User: The target is a sigma-70-like protein from Dinghuibacter, possibly one domain of it.

Target: MKERNTHLLDVADVPEDTLISLMKAGETKAYRYFFWEYADYVNTLAHSLLSNPEDAQVVMQQIMRDVWTKRKTSWLKAPLKPFLYREVYRQCQPFLEGKRRASLLGRLFRP

Starting nanobody, numbered sequentially: QVQLQESGGGLVQAGGSLRLSCAASGNTSNIRQMGWYRQAPGKERELVAGIASTRFIFYADSVKGRFTISRDNAKNTVYLQMNSLKPEDTAVYYCAVKVRGPRNPLNTTRYWGQGTQVTVSS

The two are predicted to dock like this:
Amino acid sequence: MKERNTHLLDVADVPEDTLISLMKAGETKAYRYFFWEYADYVNTLAHSLLSNPEDAQVVMQQIMRDVWTKRKTSWLKAPLKPFLYREVYRQCQPFLEGKRRASLLGRLFRP
Amino acid sequence: QVQLQESGGGLVQAGGSLRLSCAASGNTSNIRQMGWYRQAPGKERELVAGIASTRFIFYADSVKGRFTISRDNAKNTVYLQMNSLKPEDTAVYYCAVKVRGPRNPLNTTRYWGQGTQVTVSS
């Protein structure tokens, strides 16, 4: 992968549109920078919604993978924190539904 | 409030090694990320290496394979092992931490150390 304007990733406060542009161009350094800046935010929010920390880690890793795999689509857009907030909420739902389903089965099988 | 104390800087010959340390003190329970930045004369401050509480690690391309970041969570201390040093590594190196806010953990604050000079002579 040829370098484009990756020297901008060396600046302490990288603008979001620059970061997104570099990820869309396939710059893995930009993706690693994105992970450095936003993974904790995503993880914190997922833990606020899911009591099981392993489930929260699954959601966080799925979102980070999706950011890379869907980087060239209109799905990935600024501002990044509101975008990631919506994605965490959406991707946590199956775990909350599974939890409700497991609780129901527990009630049905109690002696 | 978090206080940061860097140490380990100095003058070294090209090809040599230095180990930087940064100890965090004060209200350290909410530190989520620790890292090293550097600023050479006439240049902007740049992220060199970072480590999160989950052990995620970031390196600038210019230091990959030469520098190693590590963290002692019990001491709230981050280290930067700097090997194969080059004159272009000459800079003031700053420790930085990101701390979650006490009222809203989605709000974070970055605290900076005072910096330690690293000078690599050819």

Every structure and effect here is a computer prediction, with nothing measured in a lab.

The first mutant changes the binder's phenylalanine 56 to threonine and leucine 106 to tyrosine. Phe56 packs against target Phe35 and Trp36, Leu106 against Tyr41, Thr44 and Leu45. What happens?

Advisor: Predicted binding is reduced, and no reliable pose emerges. Shrinking one hydrophobic contact while enlarging another may upset the fit, but their effects can't be separated.

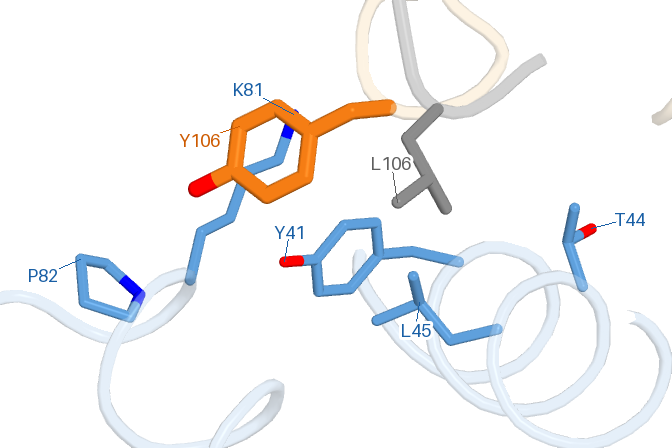
Leucine 106 to tyrosine near target Tyr41, Thr44 and Leu45, with the old side chain gray, the new orange and the target blue. Dashes in these pictures mark polar contacts in a single prediction; the text goes by what most predictions agree on, which may be fewer bonds.

User: What about methionine 34 to histidine, glycine 50 to leucine, phenylalanine 56 to histidine and phenylalanine 58 to leucine? The first two graze target Trp36, while Phe58 lies against Arg32, Tyr33 and Trp36.

Advisor: These reduce predicted binding, leaving the placement uncertain. All four border target Trp36, so its hydrophobic surroundings are probably disturbed.

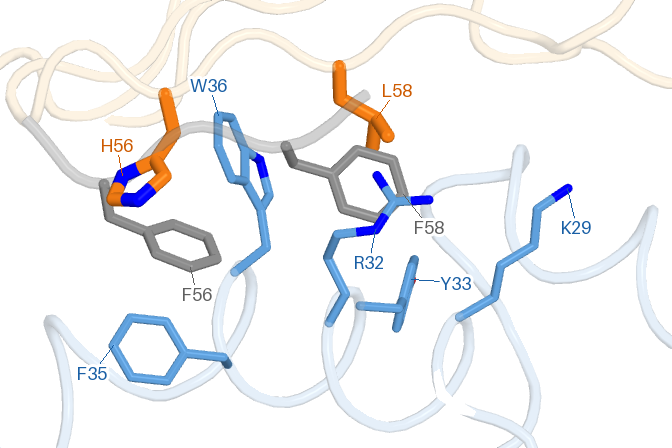
Phenylalanine 58 to leucine and phenylalanine 56 to histidine, near target Tyr33, Phe35 and Trp36.

User: Next come glutamine 33 to glutamate and arginine 100 to histidine. Gln33 hydrogen-bonds to target Trp36's backbone; Arg100 salt-bridges to target Asp40 and hydrogen-bonds to Thr44.

Advisor: Predicted binding is reduced, without a dependable pose. Adding negative charge and removing positive charge probably suits the region around target Asp40 poorly.

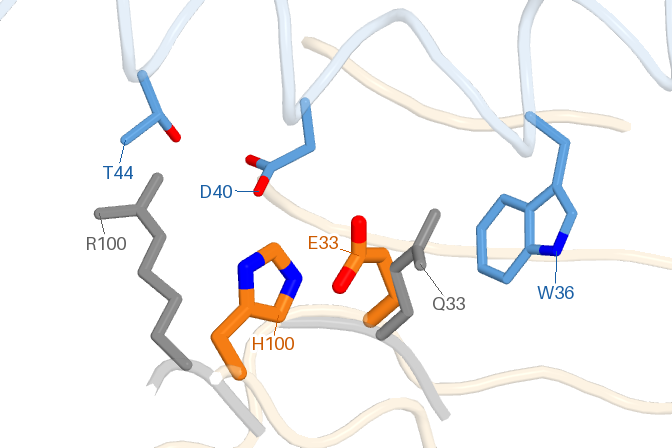
Glutamine 33 to glutamate and arginine 100 to histidine, near target Trp36, Asp40 and Thr44.

User: And threonine 54 to serine, phenylalanine 56 to tyrosine and phenylalanine 58 to tyrosine? Thr54 has no lasting contact, and both rings touch target Trp36.

Advisor: Conservative as they are, they reduce predicted binding. No trustworthy pose shows why, though the added hydroxyls may be awkward to bury.

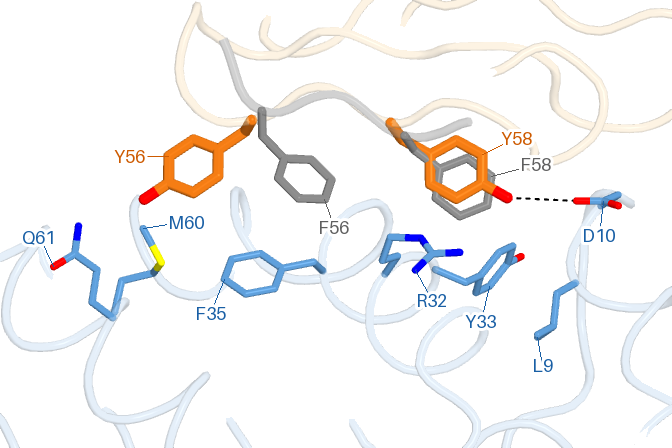
Phenylalanine 58 to tyrosine and phenylalanine 56 to tyrosine, near target Arg32, Tyr33 and Phe35.

User: Take phenylalanine 58 to glutamate, leucine 106 to phenylalanine and arginine 110 to leucine. Phe58 and Leu106 cover the target's aromatic patches, and Arg110 salt-bridges to its Asp13 and Glu37.

Advisor: The result is reduced predicted binding and an unresolved pose. Putting a charge against aromatic rings and removing salt bridges are both plausible costs.

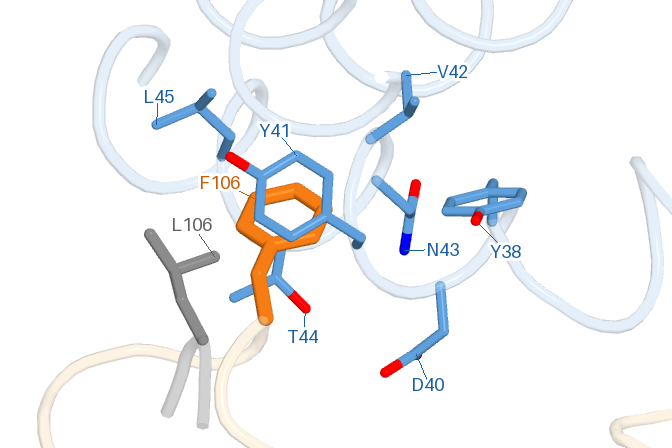
Leucine 106 to phenylalanine, laid onto the earlier design's pose, near target Tyr41, Thr44 and Leu45.

User: How about arginine 32 to histidine, phenylalanine 56 to methionine and leucine 106 to glutamine? Binder Arg32 pairs with target Asp40; the others pack beside target Trp36 and Tyr41, respectively.

Advisor: Predicted binding is reduced, with no clear docking. Mostly neutral histidine is probably a poor partner for Asp40, and glutamine offers less hydrophobic surface than leucine.

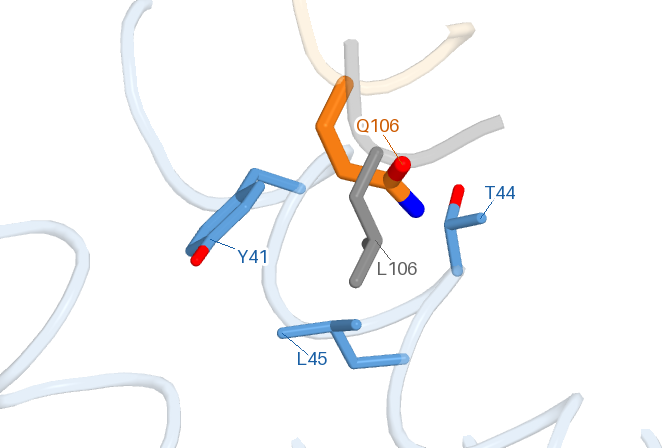
Leucine 106 to glutamine, near target Tyr41, Thr44 and Leu45.

User: Now phenylalanine 58 to serine, by target Trp36, with leucine 106 to tyrosine, by target Tyr41?

Advisor: This pair reduces predicted binding and yields no credible pose, so the starting design remains the current lead. Serine probably can't replace the ring's packing.

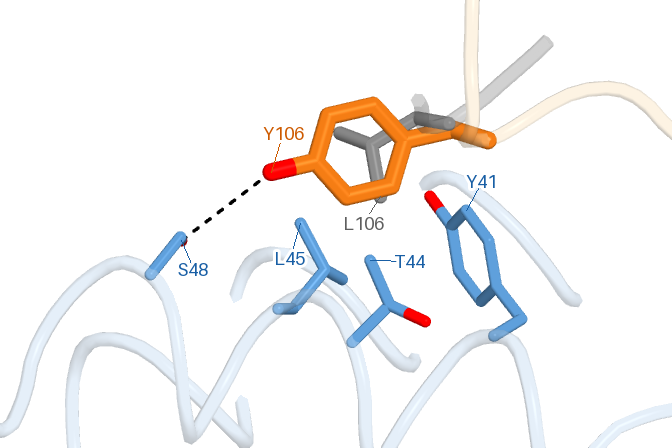
Leucine 106 to tyrosine, near target Tyr41, Thr44, Leu45 and Ser48.

User: Consider serine 29 to phenylalanine, glutamine 33 to valine, alanine 52 to leucine and phenylalanine 56 to threonine. Ser29 has no stable contact, Ala52 brushes target Trp36, and Gln33 and Phe56 press against it.

Advisor: Predicted binding is improved, making this the current lead. The pose shifts: Val33 meets target Trp36 and Asp40, Leu52 covers Ala39, and Thr56 touches Phe35 and Met60 while hydrogen-bonding to Gln57. Phe29 stays clear of the target.

Binder Tyr37 now packs against and hydrogen-bonds to target Trp36, and binder Glu46 leaves the like-charged target Asp10. The redistributed bulk may let the nanobody seat better, though no single substitution can be credited.

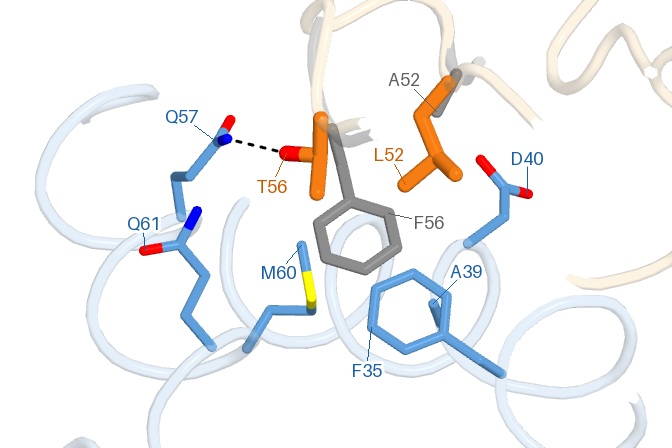
Phenylalanine 56 to threonine and alanine 52 to leucine, with the old binder laid onto the new pose, near target Phe35, Ala39, Gln57 and Met60.

User: From there, what about valine 33 to tyrosine and glycine 35 to asparagine? Val33 touches target Trp36 and Asp40, and Gly35 skims Trp36.

Advisor: Predicted binding is sharply reduced, and the pose becomes unreliable. Both substitutions add bulk, probably crowding the space that Trp36 occupies.

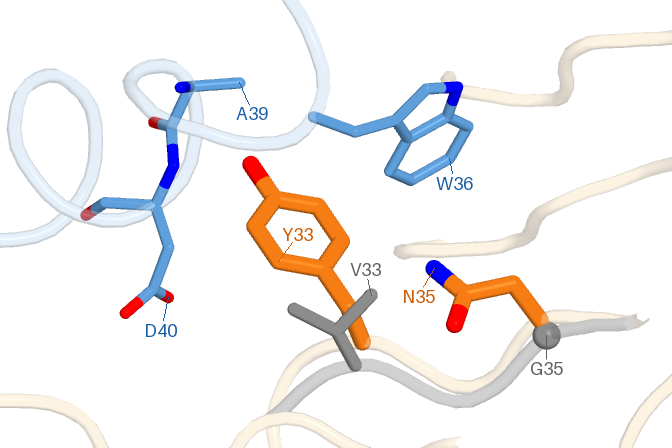
Valine 33 to tyrosine and glycine 35 to asparagine, near target Trp36, Ala39 and Asp40.

User: And leucine 106 to tyrosine alone? The leucine still rests on target Tyr41, Thr44 and Leu45.

Advisor: It improves predicted binding and joins the current lead. Tyr106 keeps those contacts and adds a backbone hydrogen bond to target Lys81, although binder Tyr37 loses its hydrogen bond to Trp36. The broader ring probably covers this patch better. The first mutant had both Tyr106 and Thr56 yet fared poorly, so their value appears to depend on the surrounding sequence.

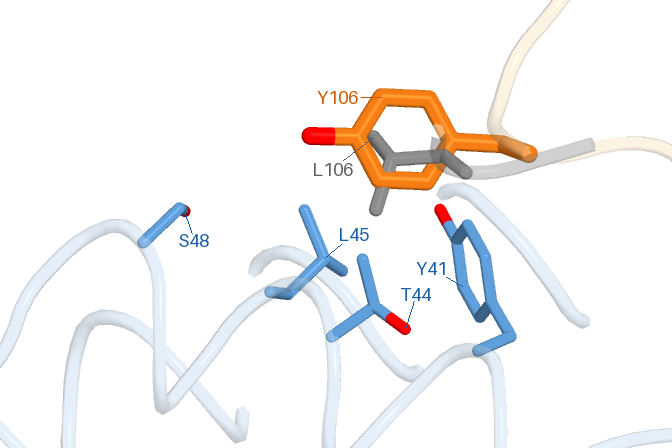
Leucine 106 to tyrosine, near target Tyr41, Thr44, Leu45 and Ser48.

User: Next are glycine 35 to leucine, threonine 56 to isoleucine and arginine 100 to threonine. Gly35 grazes target Trp36, Thr56 hydrogen-bonds to Gln57, and Arg100 now only brushes Thr44.

Advisor: Predicted binding is greatly reduced, with no settled pose. Isoleucine lacks threonine's hydroxyl, and leucine may collide with target Trp36.

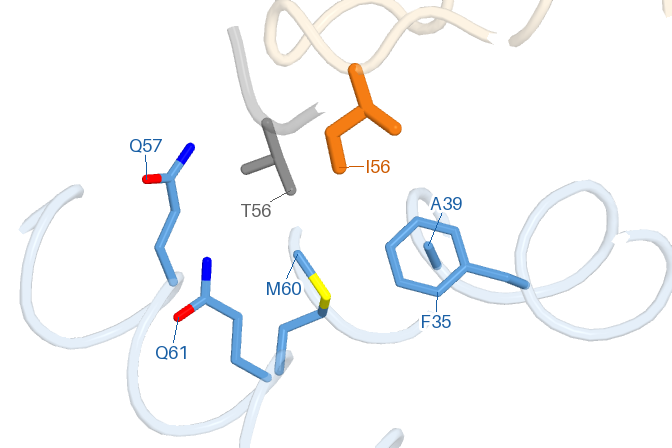
Threonine 56 to isoleucine, near target Phe35, Gln57 and Met60.

User: What about arginine 55 to glycine and glycine 101 to arginine? Neither consistently touches the target.

Advisor: Predicted binding is improved, and both enter the current lead. The new residues make no regular contact either, but binder Tyr37 regains its hydrogen bond to target Trp36, and Tyr106 forms one to target Ser48. Any explanation is indirect, perhaps a change in loop shape.

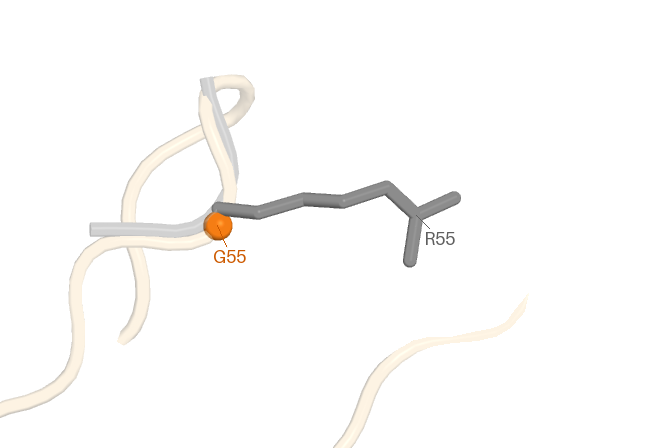
Arginine 55 to glycine, with no target residue close enough to draw.

User: Take valine 33 to isoleucine, leucine 52 to threonine, threonine 56 to asparagine and lysine 98 to arginine. The first three contact target Trp36, Ala39 and Gln57, respectively. Lys98 hydrogen-bonds to the backbone of target Trp36 and Glu37 and salt-bridges to Glu37.

Advisor: They reduce predicted binding substantially, leaving no convincing pose. Arginine preserves charge, but this region may also demand particular shapes.

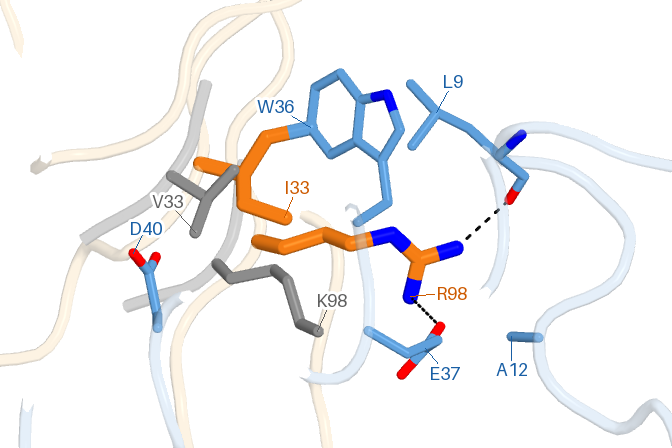
Lysine 98 to arginine and valine 33 to isoleucine, near target Trp36, Glu37 and Asp40.

User: How about threonine 54 to isoleucine and tyrosine 106 to aspartate? Thr54 now hydrogen-bonds to target Gln57, and Tyr106 covers Tyr41, Thr44 and Leu45 while bonding to Ser48.

Advisor: Predicted binding is much reduced, and the docking is indeterminate. Likely costs are the lost hydroxyl at 54 and a short acid facing a largely hydrophobic patch.

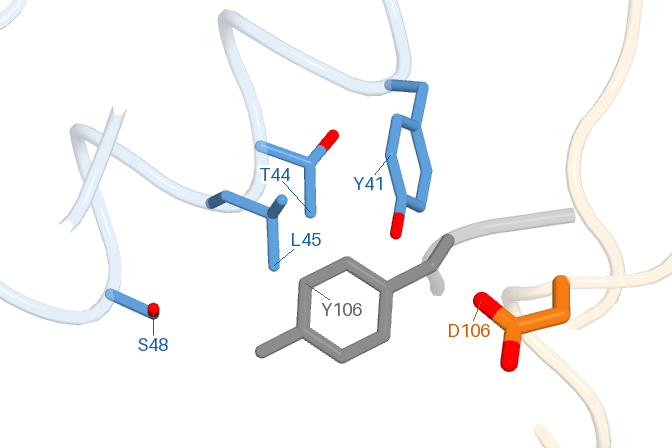
Tyrosine 106 to aspartate, near target Tyr41, Thr44, Leu45 and Ser48.

User: And leucine 52 to threonine with threonine 54 to leucine? These touch target Ala39 and Gln57, respectively.

Advisor: Predicted binding is markedly reduced, with no firm pose. The swap probably mismatches both sites, putting a polar group by alanine and a hydrocarbon by glutamine.

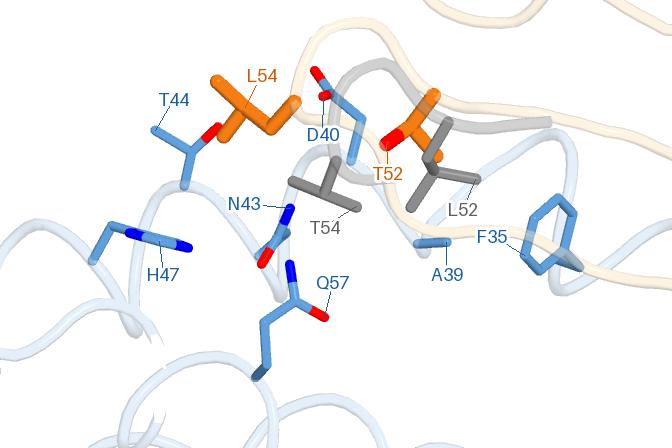
Leucine 52 to threonine and threonine 54 to leucine, near target Phe35, Ala39 and Gln57.

User: Now serine 53 to phenylalanine, isoleucine 57 to threonine and asparagine 107 to glutamine? Only Asn107 has a persistent contact, a hydrogen bond to target Lys81.

Advisor: Predicted binding is improved, so these join the current lead. Phe53 and Thr57 make no lasting contact, and Gln107 only grazes Lys81. Binder Arg100 hydrogen-bonds to target Thr44, and Tyr106 recovers its backbone bond to Lys81 but loses the bond to Ser48. Thr56 leaves target Met60, and binder Asp61 loses its salt bridge to target Arg32. These trades don't clearly explain the gain.

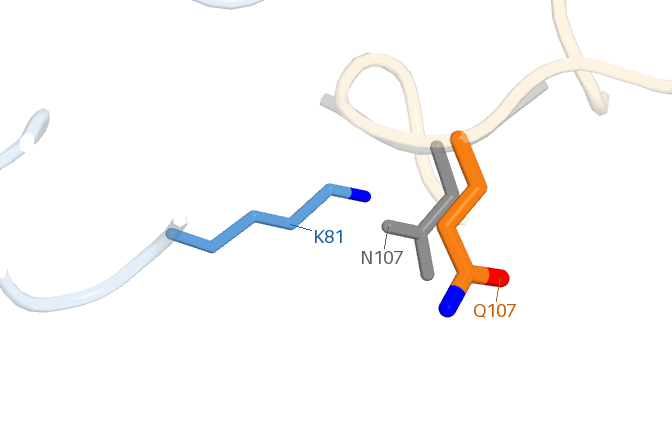
Asparagine 107 to glutamine, near target Lys81.

User: Which design is best overall, and what does this target want?

Advisor: That last mutant is best, with a confidently modelled interface and greatly improved predicted binding over the start.

Its sequence: QVQLQESGGGLVQAGGSLRLSCAASGNTFNIRVMGWYRQAPGKERELVAGILFTGTTFYADSVKGRFTISRDNAKNTVYLQMNSLKPEDTAVYYCAVKVRRPRNPYQTTRYWGQGTQVTVSS

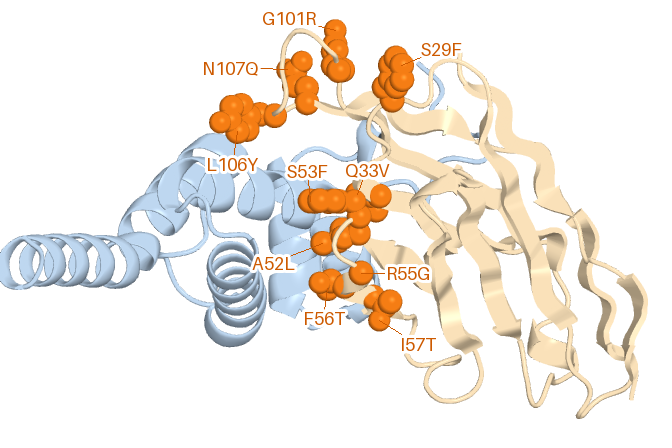
The whole final complex, with the target pale blue, the binder pale orange and side chains that differ from the start as orange spheres.

The predictions favor enclosing target Trp36 with binder Val33, Tyr37, Leu47, Phe58, Ala96 and Lys98, while Gly35 leaves room. They favor leucine at 52 against target Ala39, threonine at 56 to bond with target Gln57, and tyrosine at 106 across target Tyr41, Thr44 and Leu45. Positive side chains suit the target's acids: binder Arg32 pairs with Asp40, and Lys98 and Arg110 with Glu37.

They disfavor more bulk at binder positions 33 and 35, replacing Phe58, shortening Leu52, hydrocarbons at 54, and an acid at 106. Those cautions come from combined substitutions, so each is tentative; only Tyr106 is tested alone, and its predicted benefit appears only after the pose shifts.